Scientist: The target is a lipocalin family protein from Flavobacterium sp., and the site mixes aromatic and aliphatic side chains with lysines and acids. How does a nanobody cover the oily parts while satisfying the charges beside them?

The target sequence is: MKTIILVSLFFLQFQTSDLVGKWSFSKFEPSKNLDNESKAIASNAFSKFSFEFRNDATYDMNKSRKKESGTWKTEAGFIVTTNSDGFTDKIKFIQKHKDTLRLEIEAGDFIVFNRAQ

The starting nanobody is: QVQLQESGGGLVQAGGSLRLSCAASGGTPRIRSMGWFRQAPGKEREFVAASDWDDGSTYYADSVRGRFTISRDNAKNTVYLEMNSLKPEDTAVYYCAASSSFFPFLPPDSTRYFWGQGTQVTVSS

The predicted pose of the binder on its target:
């Protein structure tokens, strides 16, 4: 029983600490075949997307001309954000490598971010 | 649930102008972006323009850049598409689309889009 509890706490702490840092857009991974123009439009739209998750549970996100901030946490494979306007988002993520973060925008469609700095 | 109503389509001579409107109603989920797609007969639906609802950023397909302008009125939950210098190849059904996705732009076949019924734009030579 204690060993199971310790592994669970370690796993949760490891996942949370692996998300802390600055992240910048790498690529769009669609689940479906898209023509090259559609892929280019999506990549251009996301190309200025960046964010930072901090140890104090705050985040910043940059979207072209606007910065958004708030609080973040994790819930069983989801990042949960609450922005300064009080809106909450639940974003599925996959992290197979600590320097690469895949956020699901829809079932099977991912935006890939690389750790910056 | 979000519902979208387009208006403003019609028949116009090449070189002419039209203004499309799309009004959103319903409260859930929160709209994060609105924009326009179009579909010509026998072709797949293609992106035209979009406006991010939070920061006002705008996006255009290369085929319409410099000729079309997207704008919005947040108080009315409405987006507009001003189409100038129209060409016969702009002939299509124009669909308003709204997205509740965290990200400002999705692929055209995303299930997270809410769609209007479409409005016909016909540009005669």
């Amino acid at each position: 029983m204690k060993t199971i509890i310790l592994v669970s706490l370690f796993f949760l702490q490891f996942q949370t600490s692996d998300l802390v840092g600055k992240w910048s857009f790498s690529k769009f991974e669609p689940s479906k075949n898209l023509d090259n123009e559609s892929k280019a439009i999506a990549s251009n739209a996301f190309s200025k997307f960046s964010f930072e998750f901090r140890n104090d549970a705050t985040y910043d996100m940059n979207k072209s001309r606007k910065k958004e901030s708030g609080t973040w946490k994790t819930e069983a494979g989801f990042i949960v954000t609450t922005n300064s306007d009080g809106f909450t988002d639940k974003i599925k993520f996959i992290q197979k490598h600590k320097d690469t973060l895949r956020l699901e925008i829809e079932a099977g469609d991912f935006i890939v971010f690389n750790r910056a700095q | 649930q979000v519902q979208l109503q387009e208006s403003g389509g019609g028949l116009v001579q090449a070189g002419g102008s039209l203004r499309l409107s799309c009004a959103a109603s319903g409260g859930t989920p929160r709209i994060r972006s609105m924009g326009w797609f179009r579909q010509a007969p026998g072709k797949e639906r293609e992106f035209v323009a979009a406006s991010d609802w939070d920061d006002g950023s705008t996006y255009y397909a290369d085929s319409v850049r410099g000729r079309f302008t997207i704008s919005r009125d947040n108080a009315k939950n409405t987006v507009y598409l001003e189409m100038n210098s129209l060409k016969p190849e702009d002939t299509a059904v124009y669909y308003c689309a709204a997205s509740s996705s965290f990200f400002p732009f999705l692929p055209p076949d995303s299930t997270r889009y809410f769609w209007g019924q479409g409005t016909q734009v016909t540009v005669s030579s």

Colleague: We can compare substitutions against the best design so far, the baseline. Every structure and outcome here is computed, and nothing is measured.

Scientist: The first step is R32->W in CDR1. The binder's arginine forms a salt bridge with target D89. What happens?

Colleague: It ranks about the same, so the baseline stays. The tryptophan only grazes target K63 and E68, and binder F103 loses contact with target F46. In this design, the salt bridge seems dispensable.

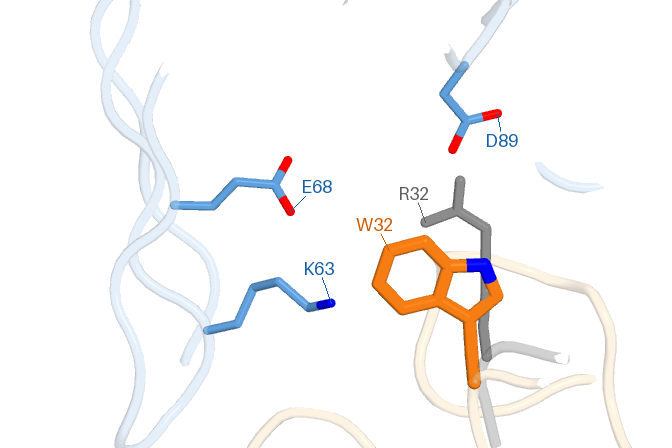
R32->W beside target K63, E68 and D89, with the old side chain gray, the new one orange and target residues blue. In every panel, a dashed line is a polar contact in that particular model; only those that persist from model to model count as bonds in the text.

Scientist: What about F103->N in CDR3? That ring sits against target F46, F49, L103, I105 and I111.

Colleague: This is predicted to diminish binding, and F103 stays in the binder. The variant has no reliable placement on the target. A small polar amide is probably a poor substitute for a ring among so many hydrophobic side chains.

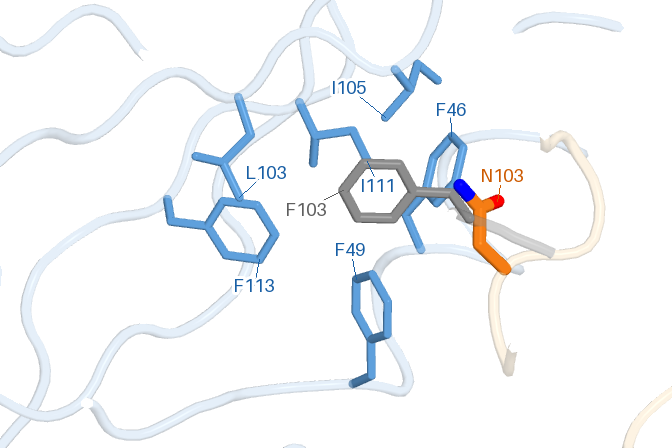
F103->N with target F46, F49, L103, I105, I111 and F113.

Scientist: In CDR2, S57 brushes target S64 and R65. How does S57->P fare?

Colleague: It is predicted to be harmless, but isn't adopted. Proline rests against target K63 and S64, while binder F103 trades target F49 for E104. The contacts shift without apparent net benefit.

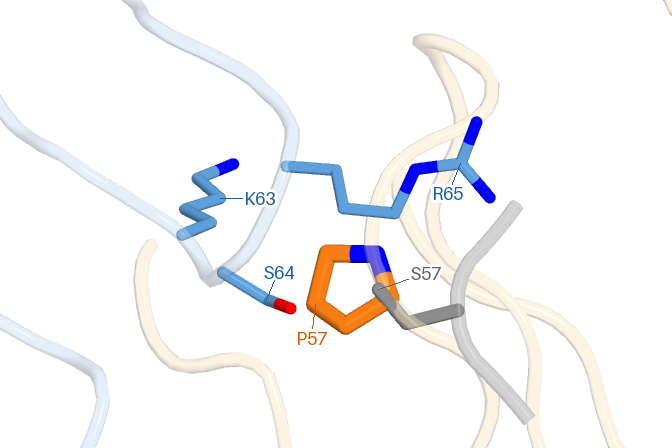
S57->P near target K63, S64 and R65.

Scientist: Binder D54, also in CDR2, pairs with target K63 but lies near the like charge of E68. And D54->L?

Colleague: That ranks lower, so aspartate remains. No dependable bound arrangement emerges. I infer that the attraction to the lysine matters more than any repulsion from the glutamate.

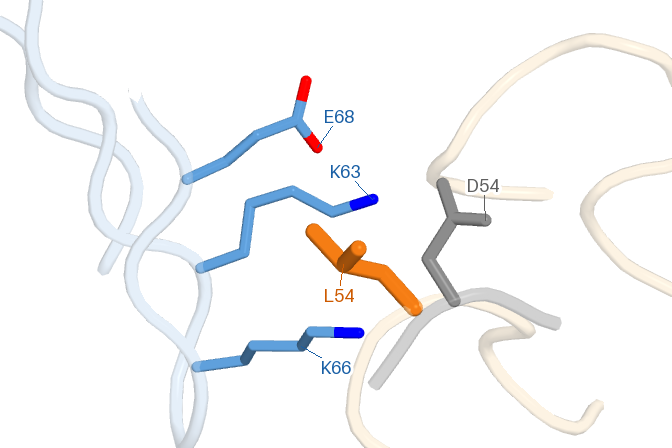
D54->L laid onto the earlier design's pose, with target K63, K66 and E68.

Scientist: Next is F105->D in CDR3, where the ring lies on I41, A42 and A45 of a target helix.

Colleague: The substitution is predicted to be harmful and is dropped. How this variant would sit is uncertain. A carboxylate beside that nonpolar helix face would likely give up water without finding a partner.

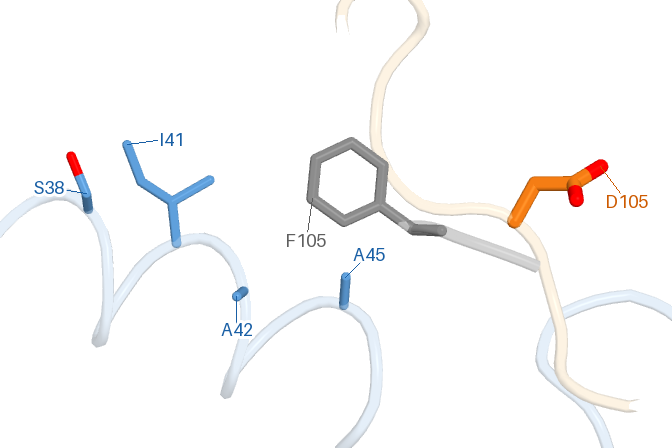
F105->D beside target S38, I41, A42 and A45.

Scientist: T111 in CDR3 makes only glancing contact with target E106. What does T111->R do?

Colleague: The ranking hardly moves, and threonine stays. Arginine also just skims E106, so a nearby opposite charge doesn't guarantee a salt bridge.

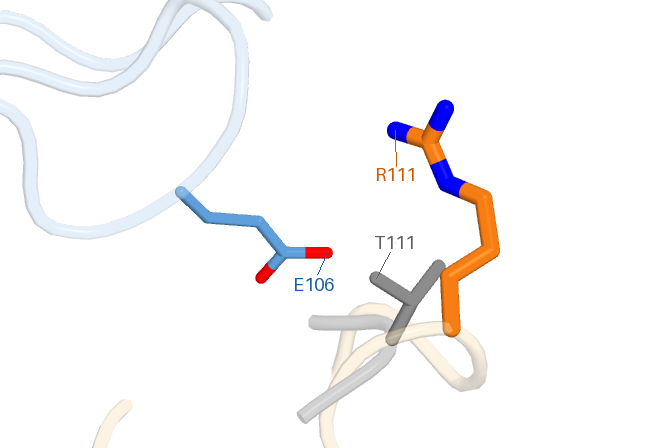
T111->R near target E106.

Scientist: Take Y59->K in CDR2. The tyrosine leans on target A45.

Colleague: Lysine is predicted to diminish binding, and the baseline holds. There is no trustworthy pose to inspect, but a flexible, charged chain may cover the helix less well than a broad ring.

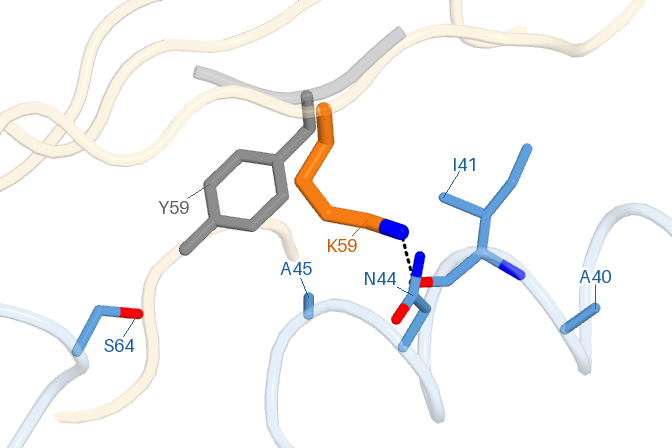
Y59->K with target A40, I41, N44, A45 and S64.

Scientist: Back at binder T111, on the fringe of target E106, what about T111->N?

Colleague: It comes out level with the baseline and isn't kept. Asparagine makes the same faint contact, and binder P107 leaves target L34. Side-chain identity seems to matter little here.

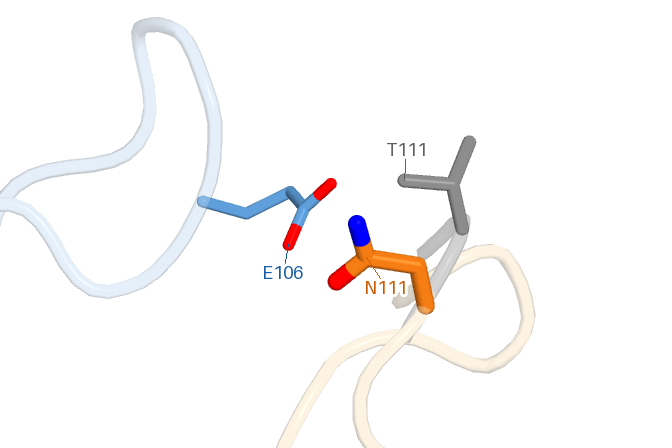
T111->N near target E106.

Scientist: Binder L106 in CDR3 rests on target I105. How does L106->A compare?

Colleague: The prediction is that it's harmless, with no gain, so leucine stays. Alanine scarcely reaches target I105, suggesting that this particular contact contributes little.

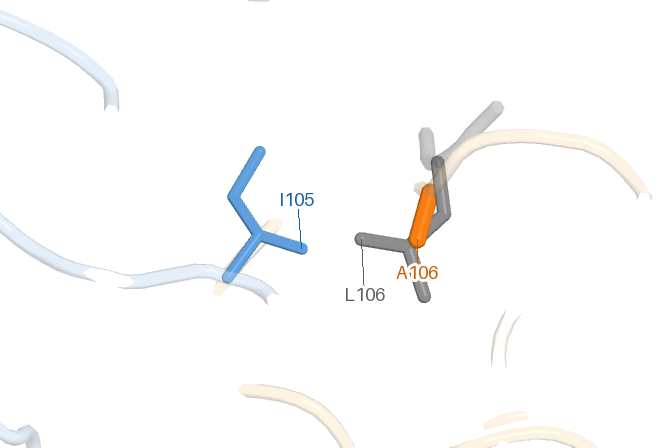
L106->A beside target I105.

Scientist: Now F102->L in CDR3. The phenylalanine touches F49, M61, D89 and I91 on the target's strands.

Colleague: This is predicted to boost binding and becomes the baseline. Leucine keeps target M61, D89 and I91 but not F49. Elsewhere, binder S57 and Y59 gain hydrogen bonds to target K48, while binder P107 loses target L34. A smaller hydrophobe may let the nanobody settle in a way that suits CDR2.

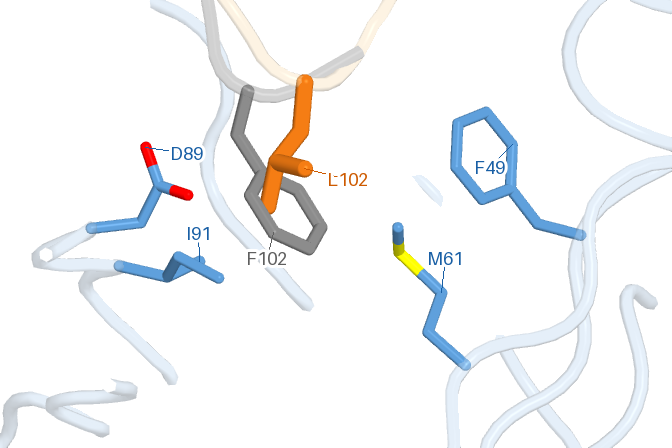
F102->L with target F49, M61, D89 and I91.

Scientist: S110 in CDR3 hydrogen-bonds to target E106. What follows from S110->T?

Colleague: It ranks lower, so serine is retained. Threonine makes no lasting contact with the target. The salt bridge from binder D109 to target K32 also goes, as does the backbone hydrogen bond between binder T111 and target E106. The added methyl group may disturb this whole stretch of loop.

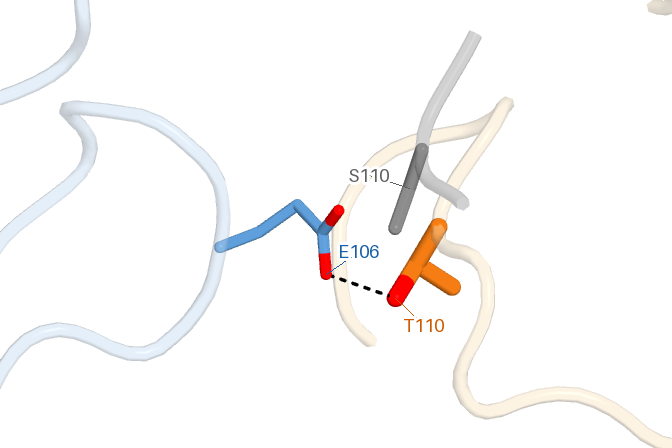
S110->T near target E106.

Scientist: Binder Y59 now touches target A45 and hydrogen-bonds to K48. Suppose the step is Y59->Q.

Colleague: Glutamine is predicted to be harmful, and tyrosine stays. The new side chain only brushes target I41 and A45. Binder R30, D55 and S57 lose polar links to target E68, S64 and K48, respectively. Binder G56 gains a backbone hydrogen bond to target R65 and binder L106 reaches target F28, but binder R32 approaches the like charge of target K63. Since lysine also ranks lower here, the ring itself probably helps seat CDR2.

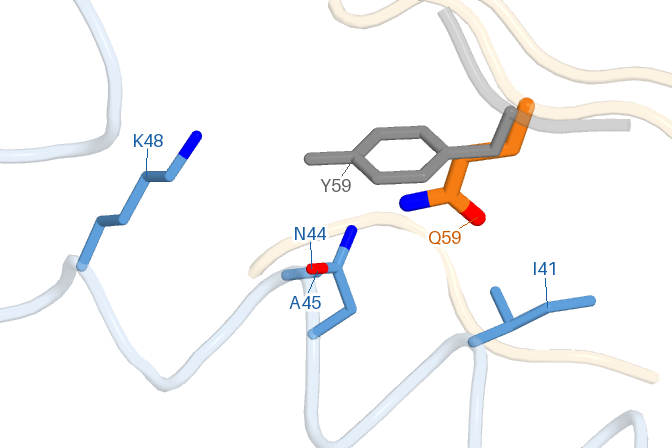
Y59->Q with target I41, N44, A45 and K48.

Scientist: What about F105->I? In this baseline, the binder's ring lies against target I41 and A42.

Colleague: It ranks far higher and is carried forward. Yet the isoleucine has no consistent target contact. Binder L106 moves from target I105 to A45 and F46, and binder L102 gains a backbone hydrogen bond to target D89 while losing I91. Binder R30 also loses its salt bridge to target E68. The benefit looks indirect: isoleucine may favor a better CDR3 shape while keeping the nonpolar character that aspartate lacks.

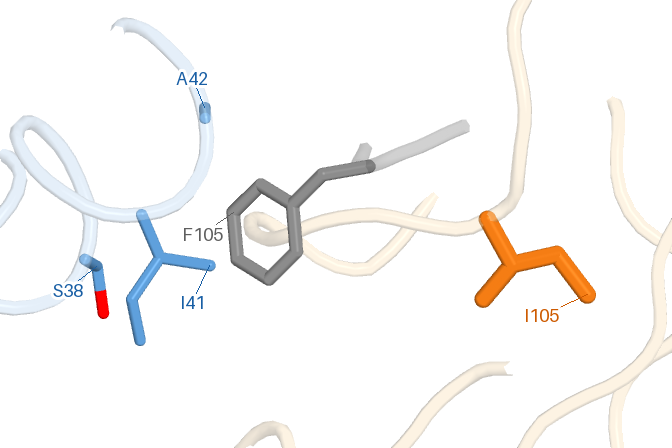
F105->I beside target S38, I41 and A42.

Scientist: Binder R32 now forms salt bridges with target E68 and D89, close to the positive K63. How does R32->K do?

Colleague: It is predicted to diminish binding sharply, so arginine remains. Lysine holds target D89 but not E68. Binder L102 loses target F51 and its backbone hydrogen bonds to K63 and D89, although it regains I91, and binder L106 returns to target I105. Arginine's broad charged group may span the acids and support the neighboring CDR3. Given that tryptophan is tolerated in the starting design, this role seems to depend on the surrounding interface.

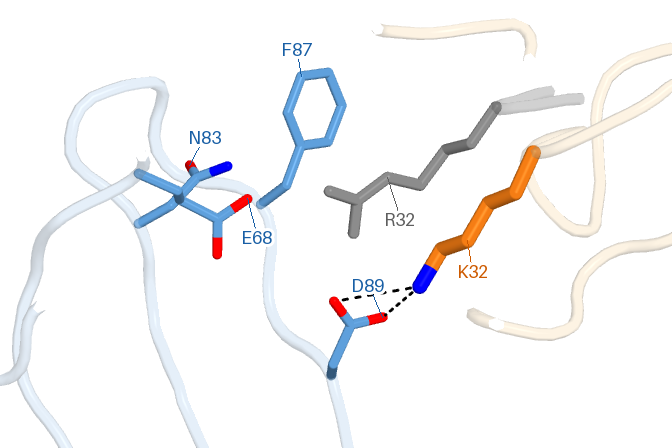
R32->K with target E68, N83, F87 and D89.

Scientist: Binder L106 currently sits on target A42, A45 and F46. What does L106->I give?

Colleague: That is predicted to be helpful, and it joins the baseline. Isoleucine keeps target A42 and F46. Binder D52, D55 and Y59 gain packing against target K63, S64 and N44, respectively, while binder L102 loses its backbone bond to target D89. Alanine makes little difference when this position faces target I105, so shape may matter more now that it faces the helix.

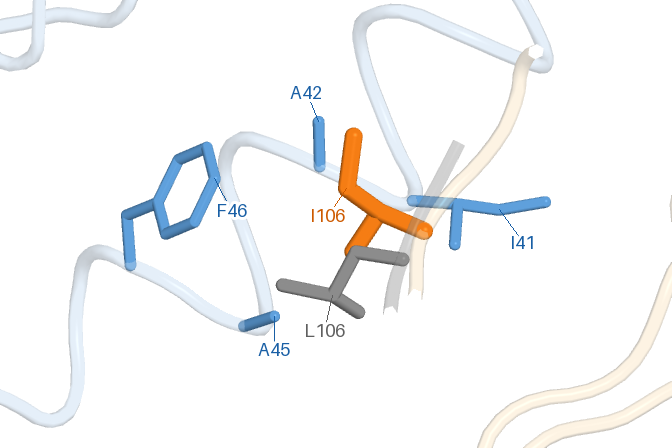
L106->I beside target I41, A42, A45 and F46.

Scientist: Which design is best overall?

Colleague: The one carrying F102->L + F105->I + L106->I. It ranks far higher than the start, and its interface is predicted with confidence.

Its sequence is: QVQLQESGGGLVQAGGSLRLSCAASGGTPRIRSMGWFRQAPGKEREFVAASDWDDGSTYYADSVRGRFTISRDNAKNTVYLEMNSLKPEDTAVYYCAASSSLFPIIPPDSTRYFWGQGTQVTVSS

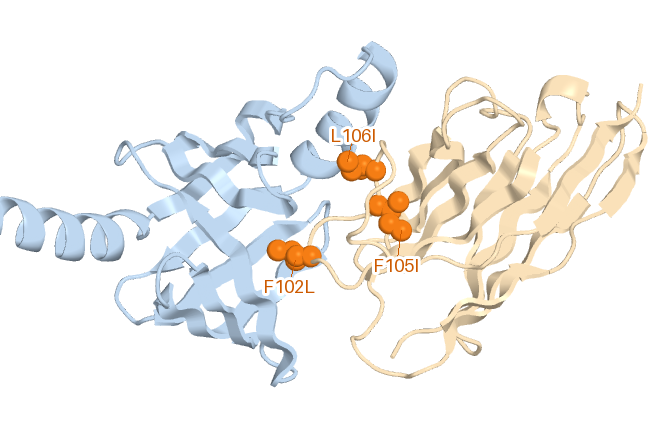
The whole final complex, with the target pale blue, the binder pale orange and side chains that differ from the start as orange spheres.

Scientist: So what does this target want from a binder?

Colleague: The predictions favor a hydrophobic CDR3 in which fit counts for more than bulk. Binder F103 supplies a ring against target F46, F49, I105 and I111. Leucine at binder 102 lies on target F49, F51, M61 and I91 in the final design. Isoleucine is favored at binder 106, against the helix, and at 105, probably for loop shape.

Around that core, they favor specific partners. Binder R32 pairs with target E68 and D89, and binder D52 and D54 with target K63, though D52 is never varied. Binder Y59 lays its ring along the helix, and the small S110 hydrogen-bonds to target E106. Binder 57 and 111 tolerate the substitutions tried.

On the binder, the predictions argue against a small polar residue at 103, an acid at 105, and removing the acid at 54 or the ring at 59. Once CDR3 is reshaped, they also disfavor swaps as conservative as threonine at 110 or lysine at 32.